# Designing a minibinder against a Mesorhizobium ABM domain-containing protein

The target is an ABM domain-containing protein from Mesorhizobium.

Target sequence: MIGVLTFLRSQPDRLAQTIDALQNVIAPSLASPGCLAIQLHADPRDACRLMIYEQWLSKTDFDVNGALPQSQRFWQNRSDYLQEDIDIQFFELVADASREGAADIGPPAGNSQPIPRKQPPGRAEASEL

Starting binder: PLRKKRKRKGTKPPLTPAQRAYLEEGYESMEEPYLRAKAQGDPLAEDYARDMEILDDALDAHA

Here is the predicted structure of the unmutated complex.
């Protein structure tokens, strides 16, 4: 299971179009096998600085989604939206305090203690509960 | 490299109908652009072939 952090910087006059283009990739990606979570964030101090957090069962599942036409279209046209190159960083899951342990999520960062639970929903996605 | 059905080992859980349709639609949408690029000698033909093979392998692994 992997986490993926993707950092992007929109052109100042293209922010709305950049967010719209990213949503058109993100929303369909939830149907891709192995997608557990995908969320778009903006830096509160610079709205053009964007971050996508993703969770996937495997790197292969991430690569499969990247091969889909909507992902490739954004990638090929990224200079129309972005002022910097895309930075993608991969992490392996070490500990999980997600939905079953985070049903009462307090501080998100403080809950990273590794305690798997026995109450998975029956659904594909349950991050952040 | 058009999609072909092959015997597979079933190394992954079966896809839901929605997941299968998503990958199949992605693959199918690249078939005409691939054939056009290949006929024109366009280097994009190699990119389409790579991406279509990735999708085909995923469909086989989850069959």
């Amino acid at each position: 299971m992997i986490g993926v952090l993707t950092f992007l910087r929109s052109q100042p006059d293209r922010l709305a179009q950049t967010i719209d283009a990213l949503q058109n990739v993100i929303a369909p990606s939830l149907a891709s096998p192995g997608c557990l979570a995908i969320q778009l964030h903006a830096d509160p101090r610079d709205a053009c600085r964007l971050m996508i957090y993703e969770q996937w069962l495997s790197k292969t599942d991430f690569d499969v989604n990247g091969a889909l036409p909507q992902s490739q279209r954004f990638w090929q046209n990224r200079s129309d939206y972005l002022q910097e190159d895309i930075d993608i960083q991969f992490f392996e899951l070490v500990a999980d305090a997600s939905r079953e342990g985070a049903a009462d999520i307090g501080p998100p960062a403080g809950n990273s203690q590794p305690i798997p639970r026995k109450q998975p929903p029956g659904r594909a996605e349950a991050s952040e509960l | 490299p058009l999609r072909k059905k092959r015997k597979r080992k079933g190394t992954k859980p079966p896809l839901t109908p929605a997941q299968r349709a998503y990958l199949e639609e992605g693959y199918e949408s690249m078939e005409e652009p691939y054939l056009r690029a290949k006929a024109q000698g366009d280097p994009l033909a190699e990119d389409y072939a790579r991406d279509m093979e990735i999708l085909d392998d995923a469909l086989d692994a989850h069959a």

Every structure here is a computed model of binder and target together, and every outcome is a prediction drawn from those models, not a measurement.

## The binder's first helix and the loop before it

In the computational screen, Gln19Asn/Met30Val is predicted to weaken binding relative to the starting design, which remains the incumbent. Both swaps lie in the binder's first helix, where Gln19 rests on target Pro33 and Met30 on target Pro69. Shorter side chains may fail to reach these prolines, but the candidate has no reliable pose, and the swaps cannot be judged separately.

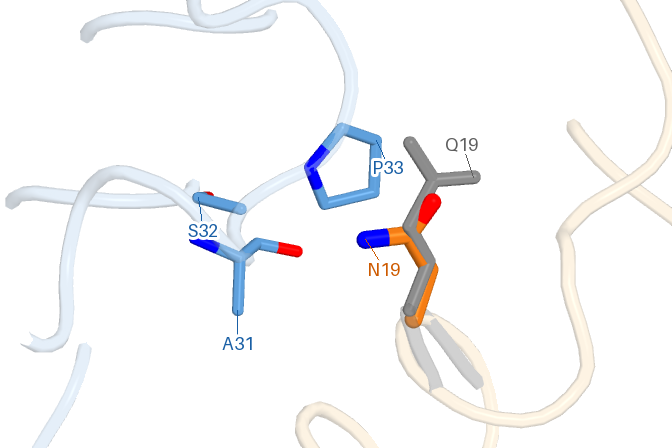
Gln19Asn overlaid on the earlier pose near target Ala31, Ser32 and Pro33, with the old side chain gray, the new one orange and target residues blue. Throughout, dashed lines are the polar contacts of just the one model drawn; the discussion ignores those that don't recur across predictions.

The Lys12Asn candidate is set against the incumbent, and its predicted binding is judged about equivalent. Lys12, in the binder's loop, forms a salt bridge with target Asp61, whereas neutral Asn12 only grazes target Leu57. The pose shifts, and binder Leu44 meets target Gln76. Either the salt bridge is worth little or the rearrangement compensates. Lys12 stays.

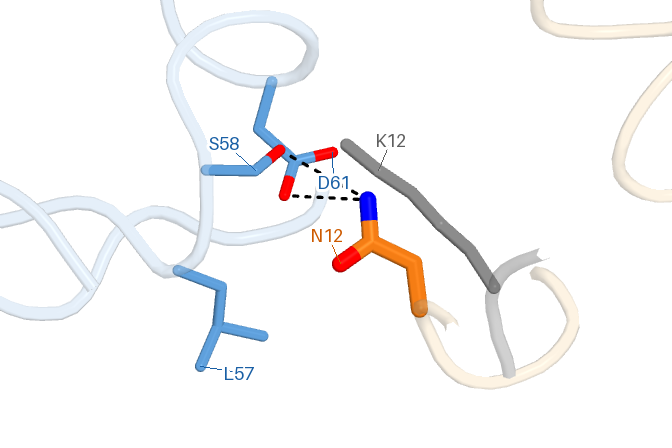
Lys12Asn near target Leu57, Ser58 and Asp61, with the old binder overlaid on the new pose.

Met30Phe/Leu55Tyr is predicted to bind less avidly than the incumbent. Met30 lies against target Pro69, and Leu55, in the binder's second helix, against target Leu68. Rigid aromatic rings may be hard to fit where these more pliable chains sit, though the model offers no dependable placement to confirm it.

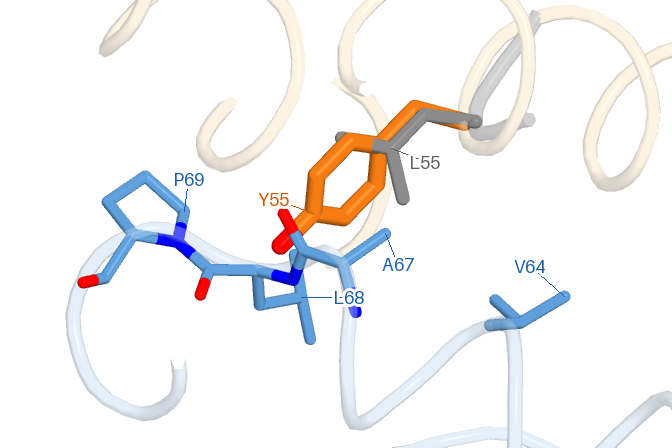
Leu55Tyr overlaid on the earlier pose near target Val64, Ala67, Leu68 and Pro69.

Carrying Ser29Thr, the binder is expected to bind much like the incumbent. Ser29, in the first helix, only brushes target Pro69, so an added methyl group may matter little. The candidate's pose is uncertain, however, and the swap is not kept.

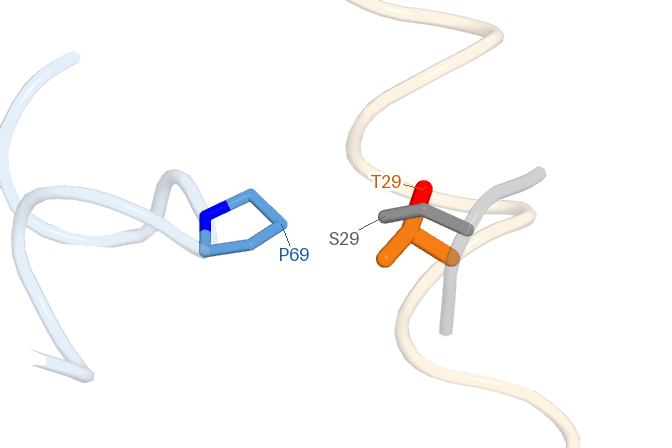
Ser29Thr beside target Pro69.

## The surface around target Val64 and Leu68

Compared with the incumbent, the binder carrying Ala58Tyr shows a large gain in predicted affinity. Ala58, near the end of the second helix, touches only target Val64. Tyrosine keeps that contact, extends over target Pro33, Thr60 and Asp61, and hydrogen bonds to Asp61. A broad ring with a polar tip seems well suited to this mixed surface, even though binder Tyr22 loses its packing against target Pro28. This candidate becomes the incumbent.

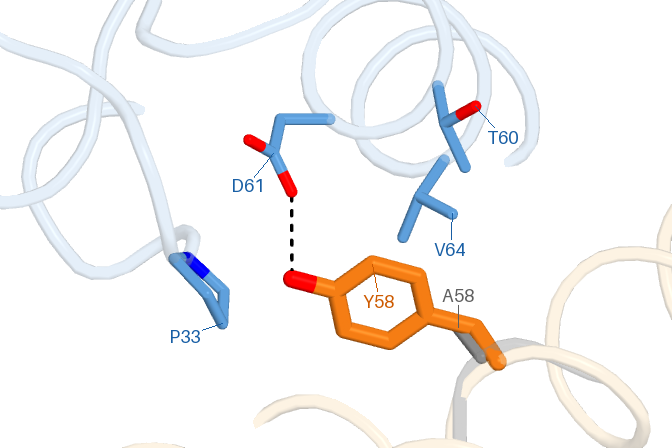
Ala58Tyr among target Pro33, Thr60, Asp61 and Val64, with the old binder overlaid on the new pose.

With Tyr22Phe/Asp51Ser, interaction with the target is predicted to be favoured. In the first helix, Phe22 gives up tyrosine's hydrogen bonds to target Gln70 and the Pro28 backbone, but keeps target Ala31, Ser32 and Leu68 and packs against Pro28. In the second, Ser51 keeps target Ala67 and loses Gln72, while binder Leu44 gains target Gln76. Removing a charge beside nonpolar Ala67 may help, although this comparison alone cannot divide the credit. Both swaps are carried forward.

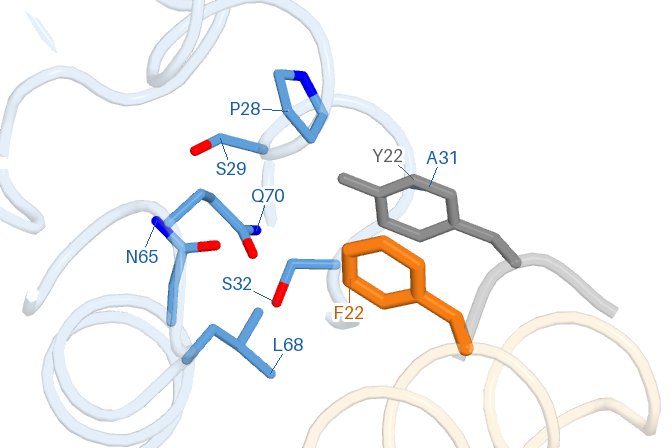
Tyr22Phe near target Pro28, Ala31, Ser32, Leu68 and Gln70.

The screen predicts that Leu55Phe weakens binding sharply. Leu55 sits against target Leu68, and with phenylalanine there the binder finds no convincing pose. Since both residues are hydrophobic, size or shape is the likely problem, which also fits the earlier candidate containing Tyr55.

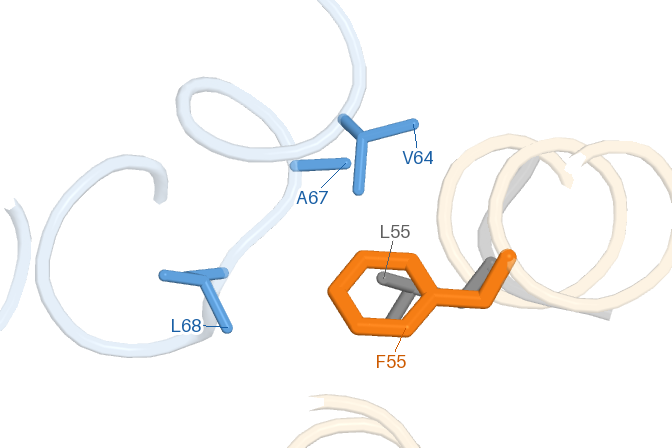
Leu55Phe near target Val64, Ala67 and Leu68.

## The two helices, from target Pro33 to Gln76

Glu46Asp/Asp47Phe/Ser51Lys is compared with the incumbent, and its predicted binding is judged far worse. All lie in the second helix, where position 46 has no lasting target contact with either residue. Asp47 only skims target Gln76, whereas Phe47 lies against target Gln72, Gln76 and Leu129, and Lys51 adds target Gln72 to Ala67. Binder Tyr58 gains packing on target Asp61, while Leu44 loses target Gln76. These contacts do not explain the drop: touching more of the target is no guarantee of improvement.

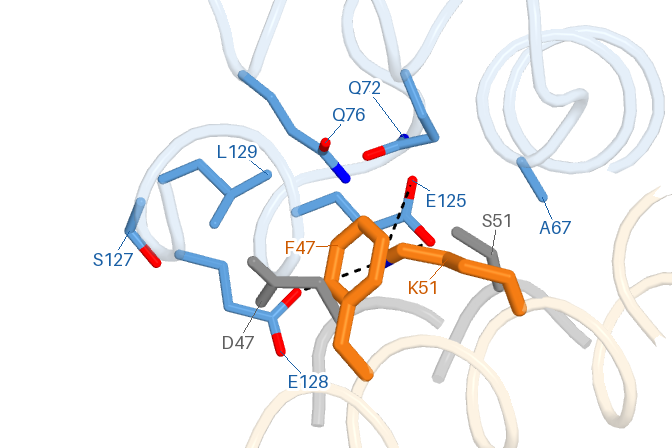
Ser51Lys and Asp47Phe near target Ala67, Gln72, Gln76 and Leu129.

Gln19Asn/Gly26Val is predicted to bind far less avidly than the incumbent, and its pose is unresolved. Shortening Gln19 may again withdraw it from target Pro33. Gly26, also in the first helix, lies just within reach of target Leu68 and Pro69, where a branched valine could fit awkwardly. Gln19Asn has now appeared in two losses, but never alone.

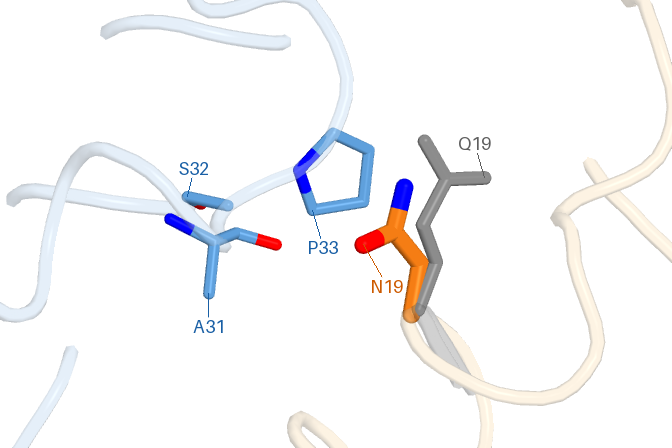
Gln19Asn overlaid on the earlier pose beside target Ala31, Ser32 and Pro33.

Carrying Leu23Glu/Met30Glu/Leu44Met, the binder is expected to bind much worse than the incumbent. In the first helix, Leu23 covers target Pro33, Val64 and Leu68, and Met30 covers target Pro69; Leu44, in the second, meets target Gln76. No trustworthy pose emerges. A plausible cause is placing carboxylates against nonpolar surfaces, where they would shed water without finding a partner.

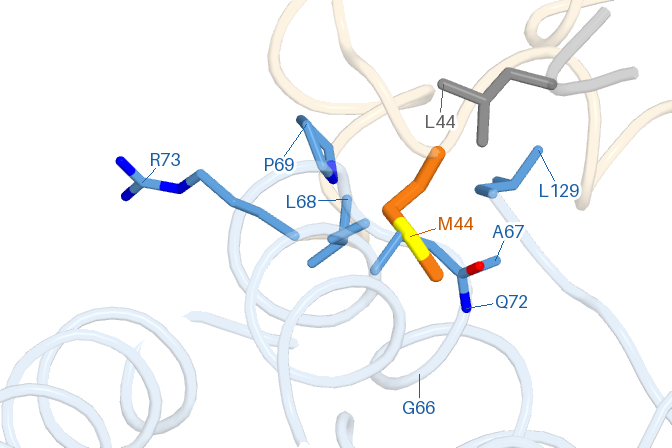
Leu44Met overlaid on the earlier pose, with target Ala67, Leu68, Pro69, Gln72 and Arg73 among the residues drawn.

Relative to the incumbent, Leu15Tyr/Ala49Ile/Ile54Leu shows a large loss of predicted affinity. Loop residue 15 still touches target Pro33. In the second helix, residue 54 still touches target Val64 and Ala67, and residue 49 has no persistent target contact before or after. The partners are unchanged, so they leave the loss unexplained.

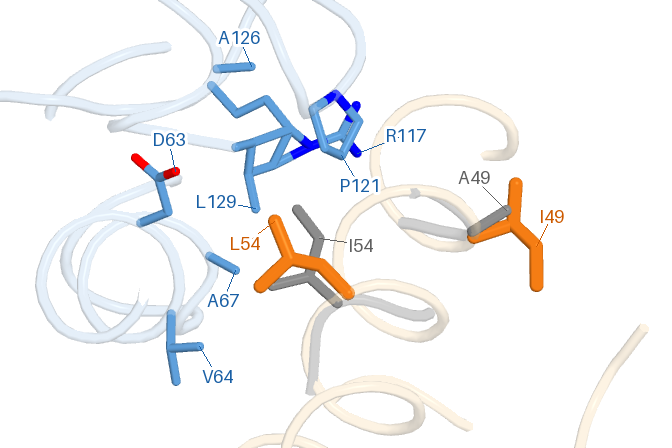
Ile54Leu and Ala49Ile, shown with target Asp63, Val64, Ala67 and Pro121.

With Leu44Glu/Asp47Gln/Tyr58Ala, interaction with the target is predicted to be disfavoured. Glu44 retains little of leucine's contact with target Gln76, though Gln47 now hydrogen bonds to it. Ala58 keeps only target Val64, surrendering Pro33, Thr60 and the bond to Asp61. As the pose shifts, binder Leu23 leaves target Leu68 and binder Leu55 reaches target Ala67. Given what Tyr58 achieved alone, its removal is the leading suspect.

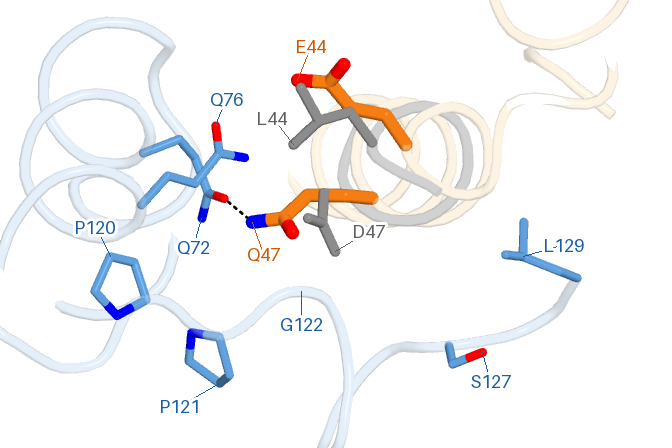
Asp47Gln and Leu44Glu near target Gln72 and Gln76.

In the screen, Leu15Glu/Leu44Phe is predicted to weaken binding. Glu15 still meets target Pro33, now bringing a charge to a nonpolar ring, and Phe44 still meets target Gln76. The binder shifts, so that Leu55 gains target Ala67 while Tyr58 loses its hydrogen bond to target Asp61. Part of the cost may therefore arise away from the swapped residues.

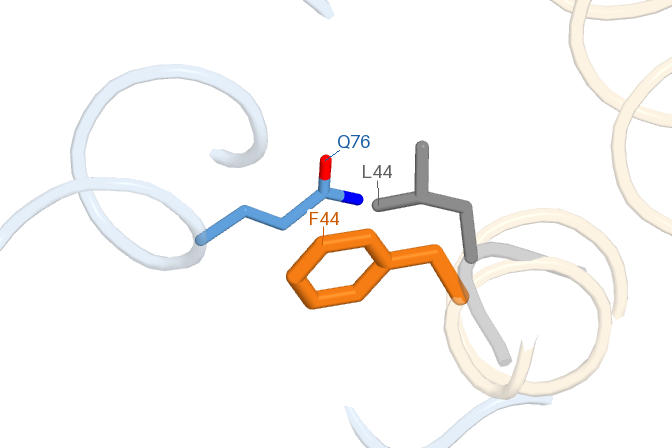
Leu44Phe beside target Gln76, with the old binder overlaid on the new pose.

## The target's Pro28 patch and Gln72 edge

Phe22Trp/Arg50Asn is assessed against the incumbent, and its predicted binding is judged far worse. Trp22 keeps target Pro28 and Leu68 and reaches Gln70, but loses Ala31 and Ser32 as the pose moves. In the second helix, Arg50 has no stable target contact, and Asn50 merely grazes target Pro121. The larger ring may fit this patch poorly, although the loss of arginine could also contribute.

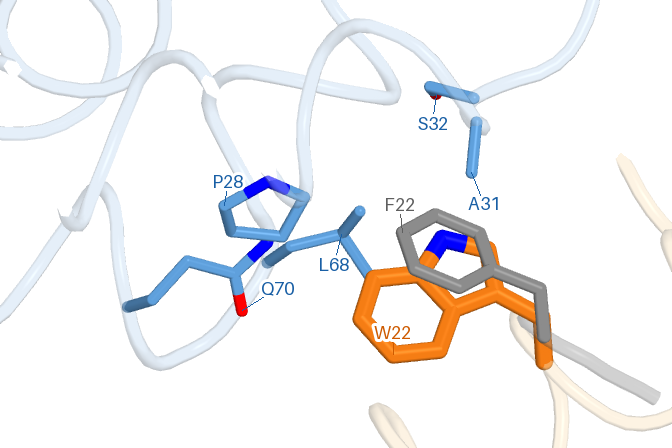
Phe22Trp among target Pro28, Ala31, Ser32, Leu68 and Gln70.

Phe22Tyr is predicted to bind about as well as the incumbent. The ring keeps target Pro28, Ala31, Ser32 and Leu68, and hydrogen bonds to Gln70 and the Pro28 backbone return. These may only repay the cost of taking the hydroxyl out of water. The tie also suggests that Asp51Ser supplied the earlier gain from Tyr22Phe/Asp51Ser. Phe22 stays.

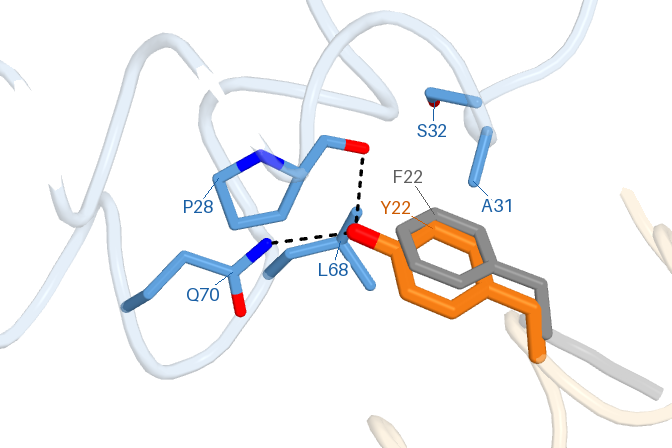
Phe22Tyr among target Pro28, Ala31, Ser32, Leu68 and Gln70.

Carrying Gly26Glu/Asp47Gln/Leu55Val, the binder is expected to bind better than the incumbent. Glu26 packs against target Leu68, which glycine hardly reached, while the smaller Val55 draws back from it. Gln47, longer than aspartate and uncharged, lies against target Gln72 and hydrogen bonds to it; binder Leu44 loses its packing on target Gln76. Glutamate also suits a helix better than glycine does. No swap can be credited individually, and all three enter the new incumbent.

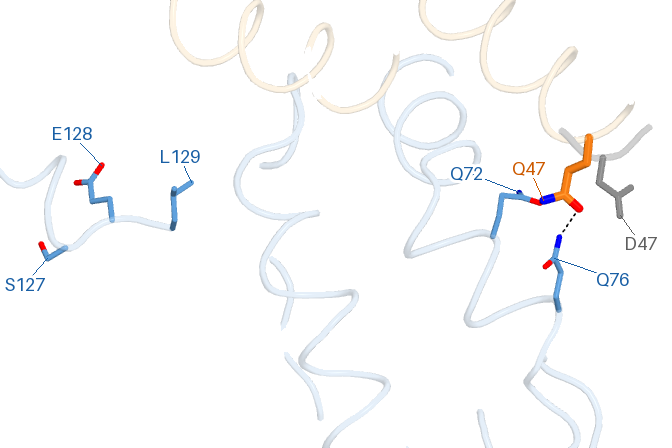
Asp47Gln near target Gln72, Gln76 and Leu129.

Against that incumbent, Phe22Tyr/Glu26Gly/Ser51Asn shows a loss of predicted affinity. Tyr22 adds hydrogen bonds to target Asn65, Gln70 and the Pro28 backbone, but Gly26 gives up the packing on target Leu68. Ser51 bonds to the backbone of target Ala67 in the incumbent; Asn51 bonds to target Gln72 instead, and binder Gln47 loses its hold there. Binder Val55 and Tyr58 gain packing on target Val64 and Asp61, respectively. Because Phe22Tyr was neutral earlier, positions 26 and 51 are the likelier causes.

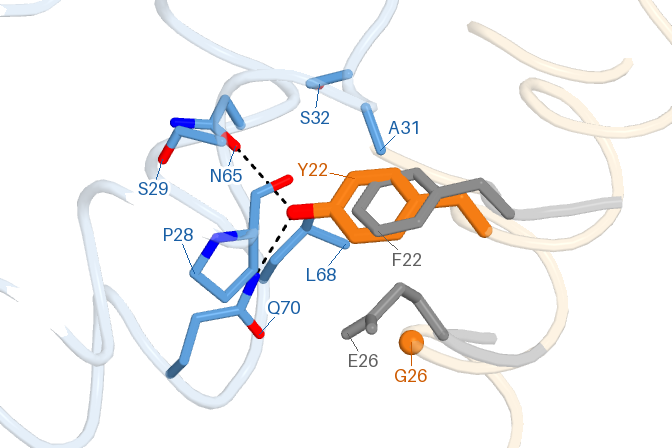
Phe22Tyr and Glu26Gly near target Pro28, Asn65, Leu68 and Gln70.

With Phe22Gly/Leu44Ala/Gln47Met, interaction with the target is predicted to be strongly disfavoured. Gly22 abandons the whole patch that the ring covered, and Ala44 loses a faint touch on target Gln76. Met47 lies against target Gln72 and Gln76 but lacks glutamine's hydrogen bond. The pose shifts, with binder Glu26 gaining target Pro69 and Tyr58 packing on target Asp61. Losing the ring probably matters most, though it is not tested alone.

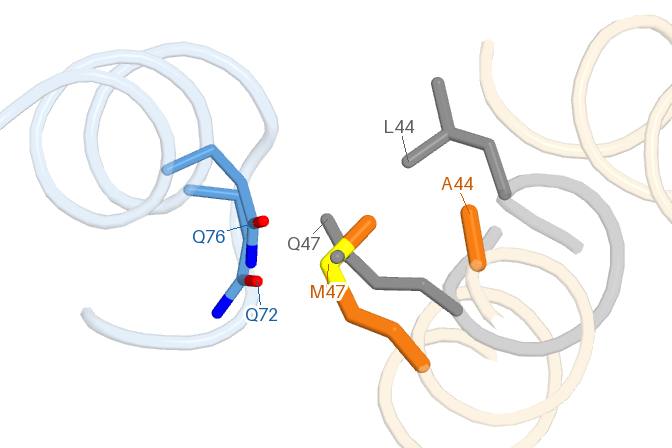
Gln47Met and Leu44Ala beside target Gln72 and Gln76.

## The whole interface

The best design carries Tyr22Phe/Gly26Glu/Asp47Gln/Asp51Ser/Leu55Val/Ala58Tyr. It is predicted to bind far better than the starting design, and its interface is modelled with confidence.

Final binder: PLRKKRKRKGTKPPLTPAQRAFLEEEYESMEEPYLRAKAQGDPLAEQYARSMEIVDDYLDAHA

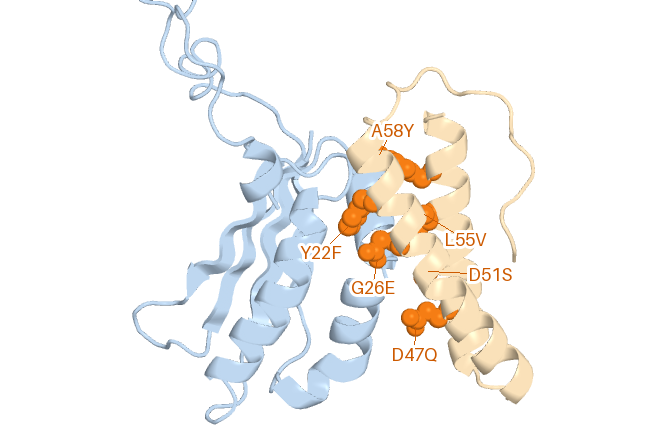
The final complex, with the target pale blue, the binder pale orange and side chains that differ from the start as orange spheres.

The predictions favour two aromatic anchors on the binder. Tyr58 has the clearest support, covering target Pro33, Thr60 and Val64 and bonding to Asp61. At position 22, phenylalanine or tyrosine serves about equally against target Pro28, Ala31, Ser32 and Leu68. Between the anchors, the predictions favour a small, neutral Ser51 at target Ala67 and an aliphatic residue at 55. As a group with Val55, they also favour Glu26 against target Leu68 and Gln47 bonding to target Gln72.

Binder Leu15, Gln19 and Leu23 at target Pro33, Met30 at target Pro69, and Ile54 at target Val64 and Ala67 complete the interface. The models favour leaving them in place, though each was changed only alongside other swaps. The clearest thing to avoid is an aromatic ring at 55. Less certainly, the predictions argue against tryptophan or glycine at 22, longer side chains at 51, and acidic residues at 15, 23 or 30, which face the target's prolines.